Side-chain replacements in a nanobody against cobalamin adenosyltransferase

The target is cobalamin adenosyltransferase from Burkholderiales.

Target sequence: MTNRLSTIVTKTGDTGTTGLADGQRLPKSHPRICAIGEVDELNSHIGLLISQLQHMNSNEIEQHLGLLSSIQHALFDLGSELAIPGYNALSESILTKIEQSIESMLEQLPPLKEFILPGGTQEASQSHICRSVSRRSERALVALNNEEPISDLSMQLVNRLSDYFFVLARELNRLAKRTDIFWQKSEQ

Starting nanobody (VHH), numbered sequentially along the chain: QVQLQESGGGLVQAGGSLRLSCAASGTDIERDFVGWYRQAPGKERELVAGIISGSGPNYADSVKGRFTISRDNAKNTVYLQMNSLKPEDTAVYYCAVFNLALKFSDSMKMYWGQGTQVTVSS

The two are predicted to dock like this:
């Protein structure tokens, strides 16, 4: 029987397993390992969005960049909670900031009367990628939670991020004076 | 290589105190997660206390108010002060260090000490 003292320090990952912080060896397909990977990918996509936005100059963009940076730190902390058994790092304050940003952006956006397609500027399109990856990340966290409970805050964060990136994509098109791309029902 | 050496365990009566030490080499604990886990016979290893740079300490509910984690970055050493010890605190205590920069890598590296036995008699 392999005790949990065997860690990720060795070449044992070459056989399709990896270690957790508690020394347990898991297949790389385990829901916890999958969830860590999804959170990492989401954060990487956010990094690309930030890089794209740094070419734009406005007070609104600077405020969005500030919150996006805070989101990246929160996702790093979420990854730590997933990798370190018993560790609690997330703060409820990030949810409040995200919700306040959504509300503020919606005040500036026209009412949405039609479905939209993902697209517009390059930055808006990247925000839609972050939206869809957030949704995939949430599915991975739910799958993990069904086997090994995780915090409600972890799932709330990722769920809220999909709403945030949807609204942010619209906001980025508005700031660039571009319209959202509306879905057109096929006729004939 | 990262190496961790625990000391300070032993036998103590209920209500007593012990101070565990963990000397680290091969890594700078100031920027890592550092913590103490414990494993009682027949139970899973559990986080007792931990610190990440720039954060306050994190404690398991069962030890809050009784245990204090601290570190001395100059000595590259982490400590666990255990007060008001109870028989249910009996376990092997492990020092752990995790490099947070690698948490998304297939080469994630949690480093463990060999453990030190703490036994609390009633």
């Amino acid at each position: 029987m392999t005790n949990r003292l065997s860690t990720i320090v060795t070449k044992t990952g070459d056989t399709g397993t990896t270690g957790l912080a508690d020394g347990q060896r898991l297949p790389k397909s385990h829901p916890r390992i999958c969830a860590i990977g999804e959170v990492d990918e989401l954060n990487s996509h956010i990094g690309l969005l930030i890089s794209q936005l740094q070419h734009m100059n406005s007070n609104e963009i600077e405020q969005h960049l500030g919150l996006l940076s805070s989101i990246q730190h929160a996702l790093f902390d979420l990854g730590s909670e997933l990798a370190i058994p018993g560790y609690n790092a997330l703060s409820e304050s990030i949810l409040t900031k995200i919700e306040q940003s959504i509300e503020s952006m919606l005040e500036q956006l026209p009412p949405l009367k039609e479905f939209i397609l993902p697209g517009g500027t390059q930055e808006a399109s990247q925000s839609h990628i972050c939206r869809s990856v957030s949704r995939r990340s949430e599915r991975a966290l739910v799958a993990l939670n069904n086997e090994e409970p995780i915090s409600d805050l972890s799932m709330q964060l990722v769920n809220r991020l999909s709403d945030y990136f949807f609204v942010l994509a619209r906001e980025l098109n508005r700031l660039a004076k571009r319209t959202d791309i509306f879905w057109q029902k096929s006729e004939q | 290589q990262v190496q961790l050496q625990e000391s300070g365990g032993g036998l103590v009566q209920a209500g007593g105190s012990l101070r565990l030490s963990c000397a680290a080499s091969g890594t700078d604990i100031e920027r890592d997660f550092v913590g103490w886990y414990r494993q009682a016979p027949g139970k899973e290893r559990e986080l007792v206390a931990g610190i990440i740079s720039g954060s306050g300490p994190n404690y398991a509910d069962s030890v809050k108010g009784r245990f204090t984690i601290s570190r001395d970055n100059a000595k590259n050493t982490v400590y666990l002060q255990m007060n008001s010890l109870k028989p249910e605190d009996t376990a092997v205590y492990y020092c752990a260090v995790f490099n947070l920069a690698l948490k998304f890598s297939d080469s994630m590296k949690m480093y463990w000490g060999q453990g030190t036995q703490v036994t609390v008699s009633s």

All structures and binding changes described here are computational predictions, not experimental observations.

Trial 1. D106T, in CDR3 of the binder, leaves predicted affinity about the same, so the starting design remains the running best. The aspartate forms a salt bridge with target K28. Threonine gives up the charge but rests against that lysine, and its backbone forms a hydrogen bond with target T18. Either these contacts compensate, or the salt bridge contributes little.

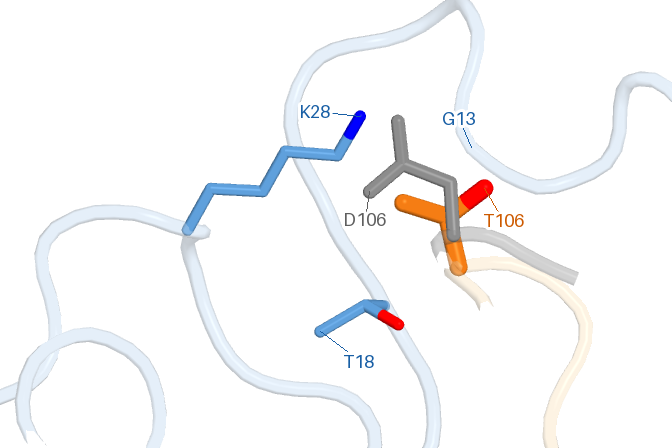
D106T near target G13, T18 and K28, with the old side chain in gray, the new one in orange and target residues in blue. These views use one predicted model apiece and draw its polar contacts as dashes; the discussion ignores those that don't recur across predictions.

Trial 2. With S107G, also in CDR3, the modelled interaction is essentially unchanged, and the replacement is not kept. The serine only grazes target I8, and glycine is similarly peripheral to target T10 and T12. A hydrogen bond appears between binder Y37 and the backbone of target P85, without apparent benefit.

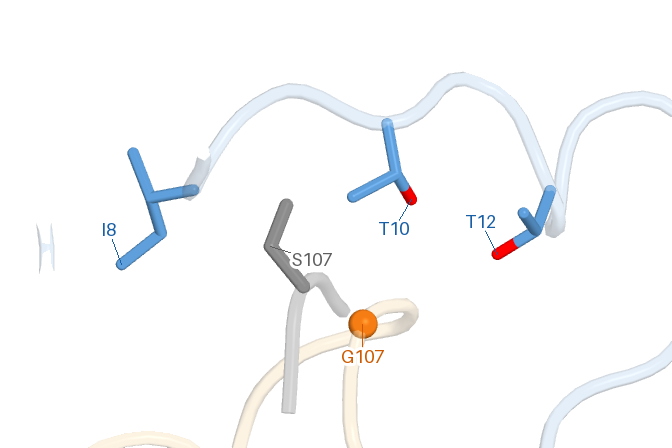
S107G with target I8, T10 and T12.

Trial 3. D106I + S107F ranks level with the running best and is set aside. Isoleucine loses the salt bridge to target K28 and only brushes target T18, while phenylalanine finds no consistent partner. Together with trial 1, this suggests that the charge at binder position 106 is dispensable in the starting design.

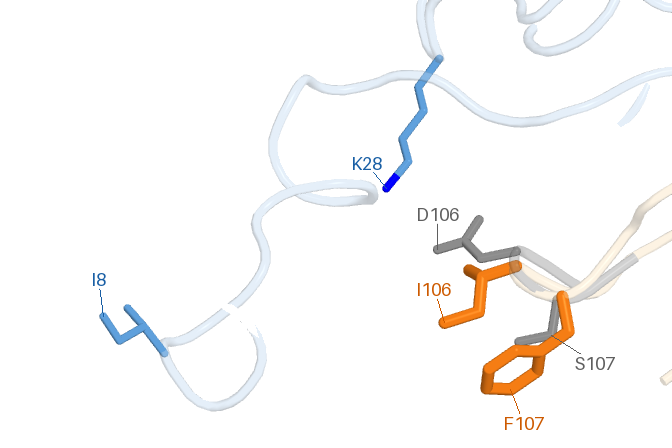
D106I + S107F with target I8 and K28.

Trial 4. K109I, in CDR3, has no appreciable effect on predicted binding and is not retained. The lysine lies against target V9, whereas isoleucine makes no lasting contact. The pose also shifts, and binder K103 stops packing against target S80. The contacts do not explain why these losses are tolerated.

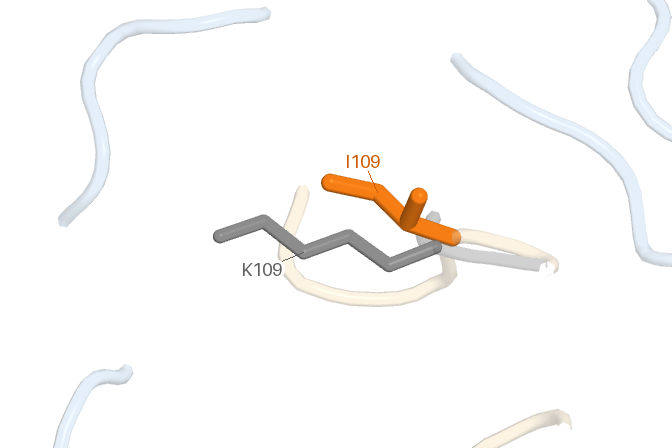
K109I, with the old binder overlaid on the new pose and no target residue near enough to draw.

Trial 5. For M108I, in CDR3, predicted affinity holds steady, and the running best stays. Methionine lightly touches target T18, G19 and A83, while the branched isoleucine settles against G19 in a target strand. Elsewhere, the backbone of binder R31 and the side chain of binder N99 gain hydrogen bonds to target R4. These added contacts bring no clear advantage.

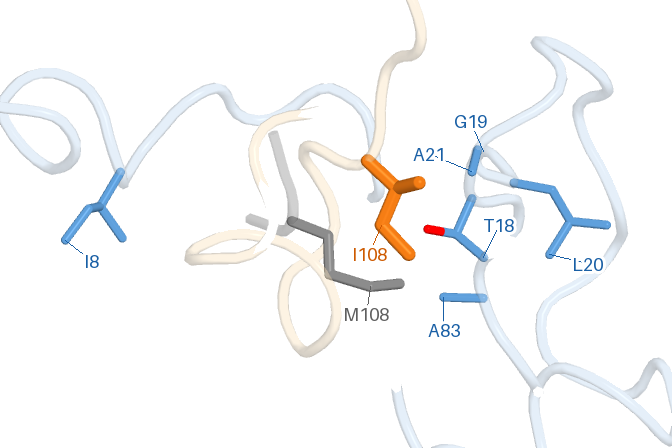
M108I with nearby target residues, including T18, G19 and A83.

Trial 6. F104Y + S107G, both in CDR3, ranks about the same as the running best and is not carried forward. The phenylalanine sits against target I36, D40, F76 and G79, all in helices. The more polar tyrosine keeps I36 and D40 but loses F76 and G79, and the glycine again skims target T10 and T12. Binder R31 gains packing and a backbone hydrogen bond with target R4, although this brings like charges together. The gains and losses may offset each other.

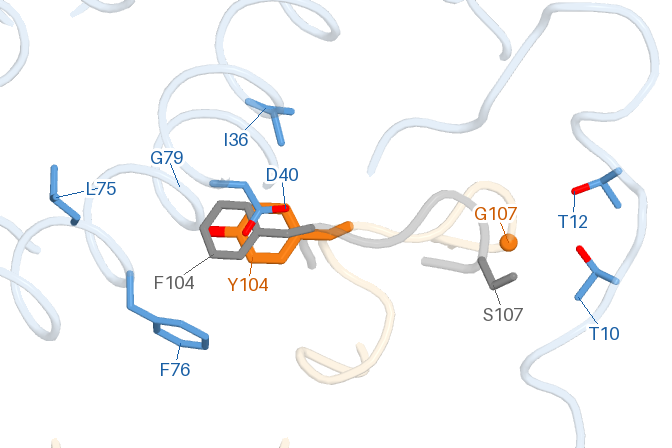
F104Y + S107G with target residues including T10, T12, I36, D40, F76 and G79.

Trial 7. F33T, in CDR1, is predicted to impair binding and is rejected. The phenylalanine ring packs against I84 and Y87 in a target loop. With threonine, the model no longer places the binder with confidence, so no new contacts can be described. A small, polar side chain probably cannot cover this hydrophobic and aromatic surface.

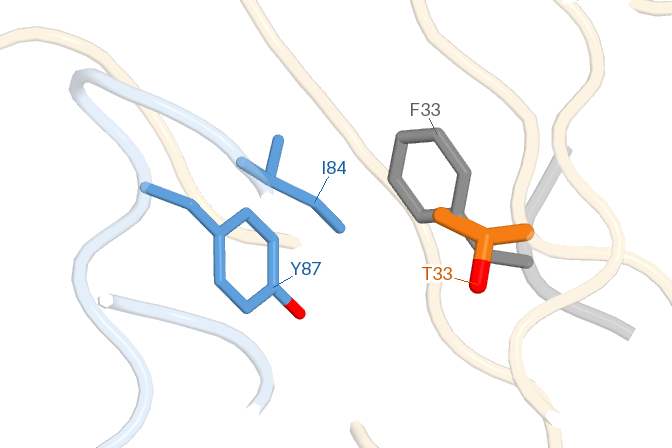
F33T with target I84 and Y87.

Trial 8. F33V makes the design less likely to bind, by the model, and phenylalanine stays. The pose is again uncertain. Valine resembles threonine in shape but is nonpolar, so hydrophobicity alone appears insufficient. The size or flat face of the ring is the likelier requirement for reaching target I84 and Y87.

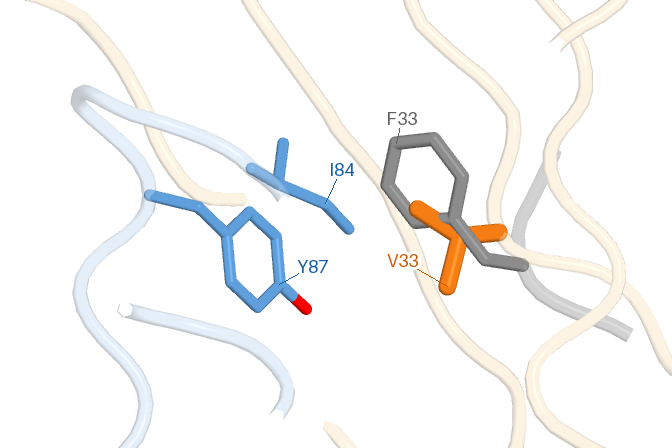
F33V with target I84 and Y87.

Trial 9. L100T, in CDR3, neither raises nor lowers predicted affinity appreciably, and it is not adopted. Leucine packs against target F76, while the shorter threonine has only glancing contacts with target R4, F76, S80 and I84. Binder K103 also loses its hydrogen bond to the backbone of target F76. Neither interaction appears essential in this design.

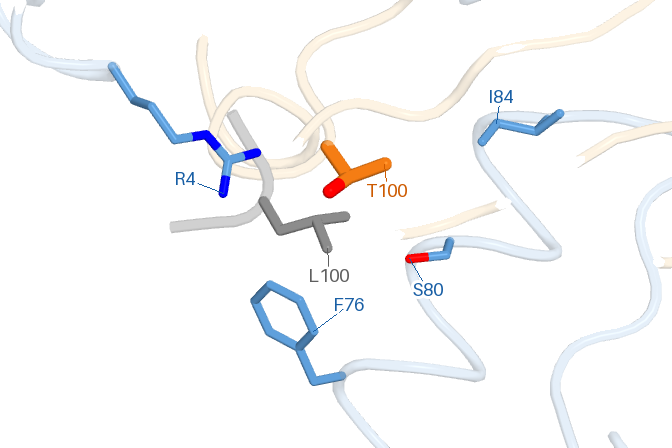
L100T with target R4, F76, S80 and I84.

Trial 10. With N58S, in CDR2, predicted affinity increases, and this design becomes the running best. Asparagine lies against target Y87 and forms a hydrogen bond with the backbone of target N88. Serine preserves both interactions and also packs against N88, so the shorter polar side chain may let the target loop fit more closely. Elsewhere, binder A101 gains contact with target L5, and binder R31 approaches the like charge of target R4, so the effect may not be purely local.

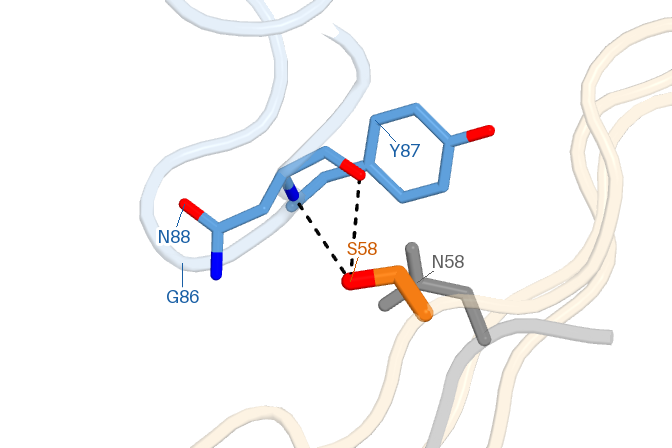
N58S with target G86, Y87 and N88.

Trial 11. D32S, in CDR1, ranks alongside the running best and is not kept. Aspartate forms a salt bridge with target R4, and serine has no stable contact with the target. The contacts show nothing that compensates, which suggests that this charge pair adds little here.

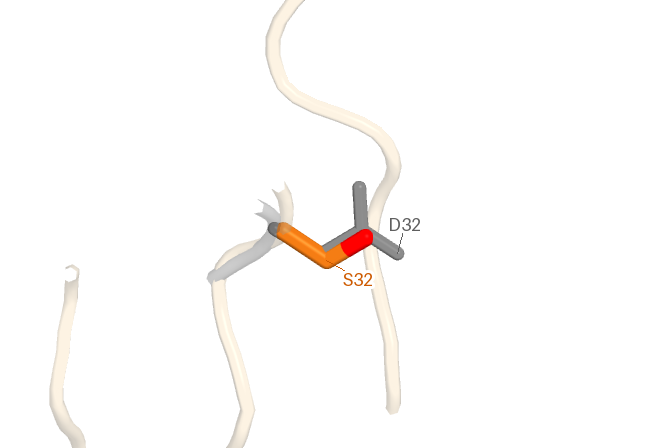
D32S, with the old binder overlaid on the new pose and no target residue within drawing range.

Trial 12. G56S, in CDR2, leaves the modelled interaction about as strong as before, so glycine is retained. The glycine is at the fringe of target Y87, and serine makes no persistent contact. The added hydroxyl apparently has no target partner within reach.

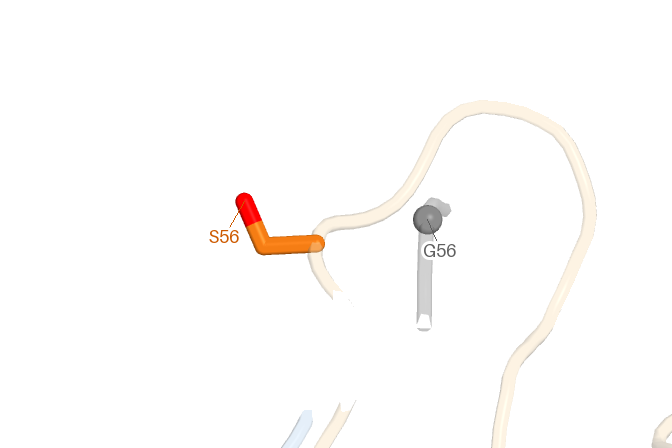
G56S, with no target residue close enough to be shown.

Trial 13. S55R, in CDR2, is predicted to improve binding and joins N58S in the running best. Serine only grazes target D77 and Y87. Arginine extends to D77 on a target helix, packing against it and forming a salt bridge, and its length and complementary charge plausibly account for the gain. Binder M108 also gains contact with target L20. The contact of binder A101 with target L5 disappears, as does the close approach of binder R31 to target R4.

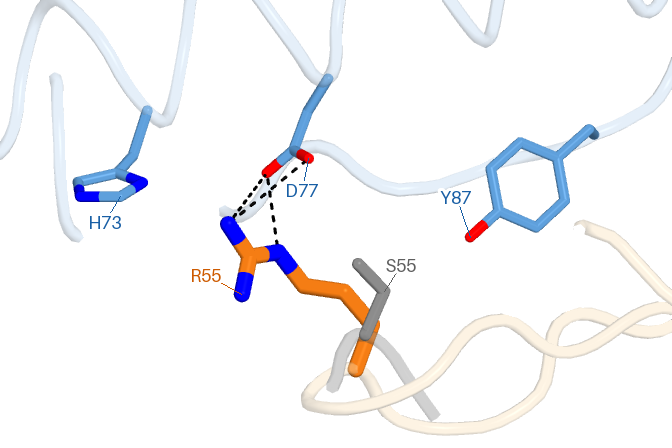
S55R with target H73, D77 and Y87.

Trial 14. With F33N + L100I, predicted affinity decreases sharply, and both replacements are discarded. In the running best, binder F33 covers target I84 and Y87, and binder L100 meets target F76. The variant has no reliable pose. Loss of the ring is the likelier cause, since both earlier replacements of F33 rank lower and L100T is tolerated. However, L100I is not tested alone and may contribute.

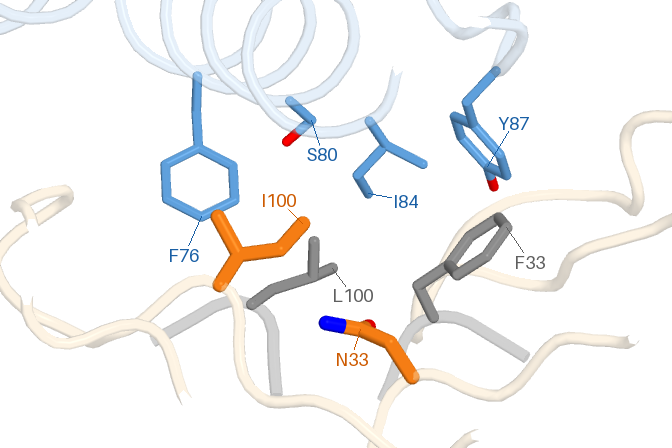
F33N + L100I with target F76, S80, I84 and Y87.

Trial 15. K103L + M108R, both in CDR3, ranks higher, and the pair enters the running best. The lysine packs against target F76 and G79 and forms hydrogen bonds with target S80 and the F76 backbone. Leucine gives up those bonds but packs against all three residues, which may suit this largely nonpolar helix face better than a charged group does. At position 108, methionine rests on target G19 and L20. Arginine loses L20, keeps G19, and adds hydrogen bonds to target T18 and the G19 backbone. Binder N99 also gains hydrogen bonds to the side chain and backbone of target R4. The benefit cannot be assigned to either replacement alone.

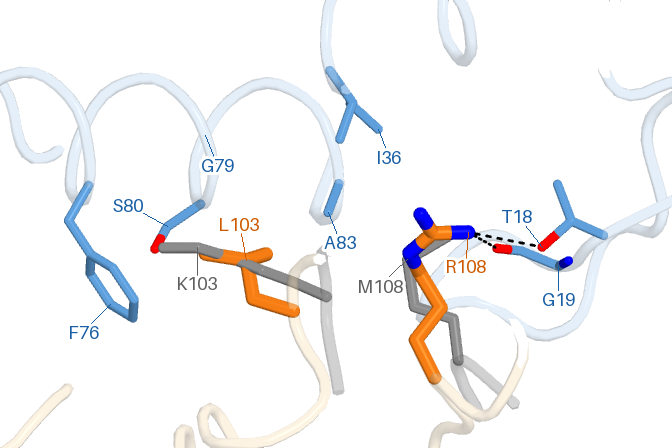
K103L + M108R with target residues including T18, G19, F76, G79 and S80.

Trial 16. With N99D + S105T, both in CDR3, the modelled interaction gets stronger, and the running best takes up both. Aspartate exchanges the asparagine's hydrogen bonds with target R4 for a salt bridge to the same residue. Position 105 touches target T18 only lightly, whether it is serine or threonine. The new charge pair is the more evident explanation, but the replacements are not tested separately.

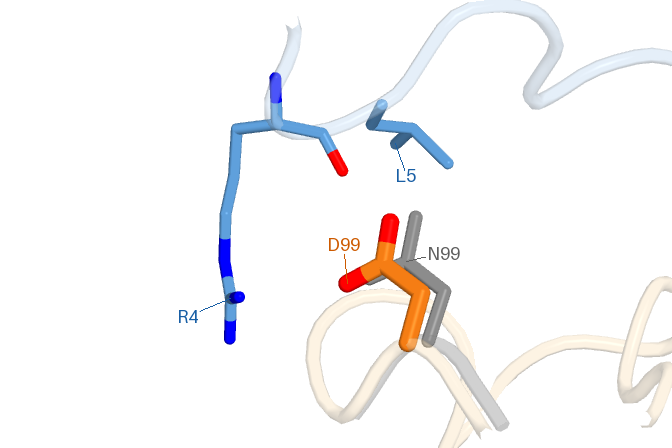
N99D with target R4 and L5.

Trial 17. L102Y, in CDR3, produces no clear change in predicted affinity and is not kept. Leucine brushes target T7, while the larger tyrosine packs against target L5. Binder D99 gains packing against target R4, but binder S107 loses a hydrogen bond to the backbone of target I8. These changes along the target's N-terminal segment may cancel.

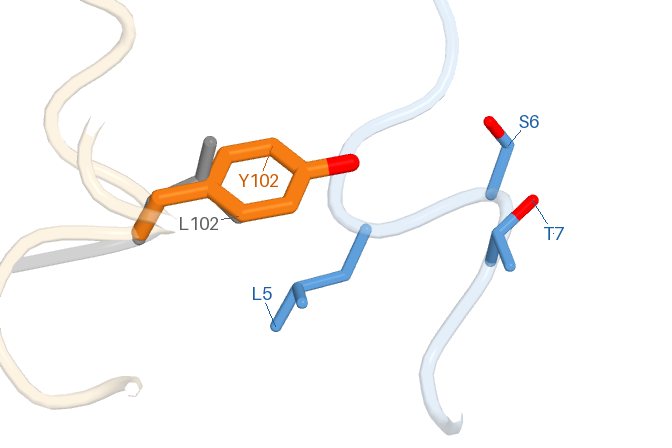
L102Y with target L5, S6 and T7.

The best design overall is that of trial 16, carrying S55R + N58S + N99D + K103L + S105T + M108R. It ranks far higher than the starting design, and its interface is predicted with confidence.

Final sequence: QVQLQESGGGLVQAGGSLRLSCAASGTDIERDFVGWYRQAPGKERELVAGIISGRGPSYADSVKGRFTISRDNAKNTVYLQMNSLKPEDTAVYYCAVFDLALLFTDSRKMYWGQGTQVTVSS

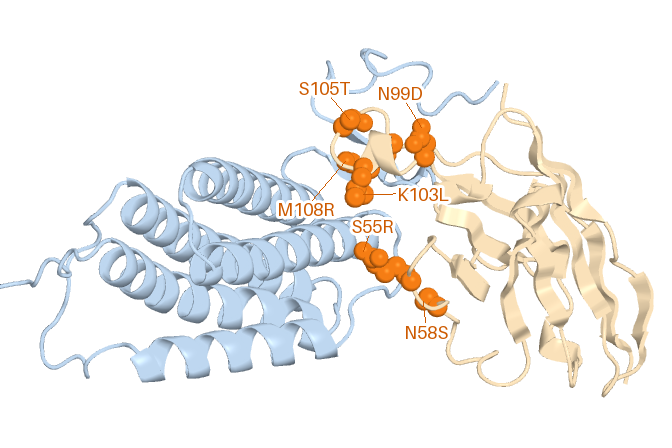
The final complex, with the target in pale blue, the binder in pale orange and side chains that differ from the start as orange spheres.

For this target, the predictions favor a large aromatic side chain at binder position 33, against target I84 and Y87. Binder L47 and I52 add nonpolar packing on the same loop, and a small polar residue at binder position 58 fits beside target Y87 and N88. The helical surface around target I36, F76, G79 and S80 is covered by hydrophobic binder L100, L103 and F104, although threonine at 100 and tyrosine at 104 are tolerated. Binder F98, M110 and W112, which are never varied, lie against target A21 and D22.

Around this packing, the predictions favor a long, positive side chain at binder position 55, facing target D77. With less certainty, because each comes from a paired replacement, they also favor leucine at 103, an acid at 99 facing target R4, and a long hydrogen-bond donor at 108 reaching target T18 and G19. Not every salt bridge matters equally, since those of binder D32 and D106 can be removed from earlier designs at little predicted cost. The hydrophobic replacements tried at binder positions 102 and 106 to 109 offer no predicted gain. The change to avoid most clearly is a smaller, non-aromatic side chain, polar or not, in place of binder F33.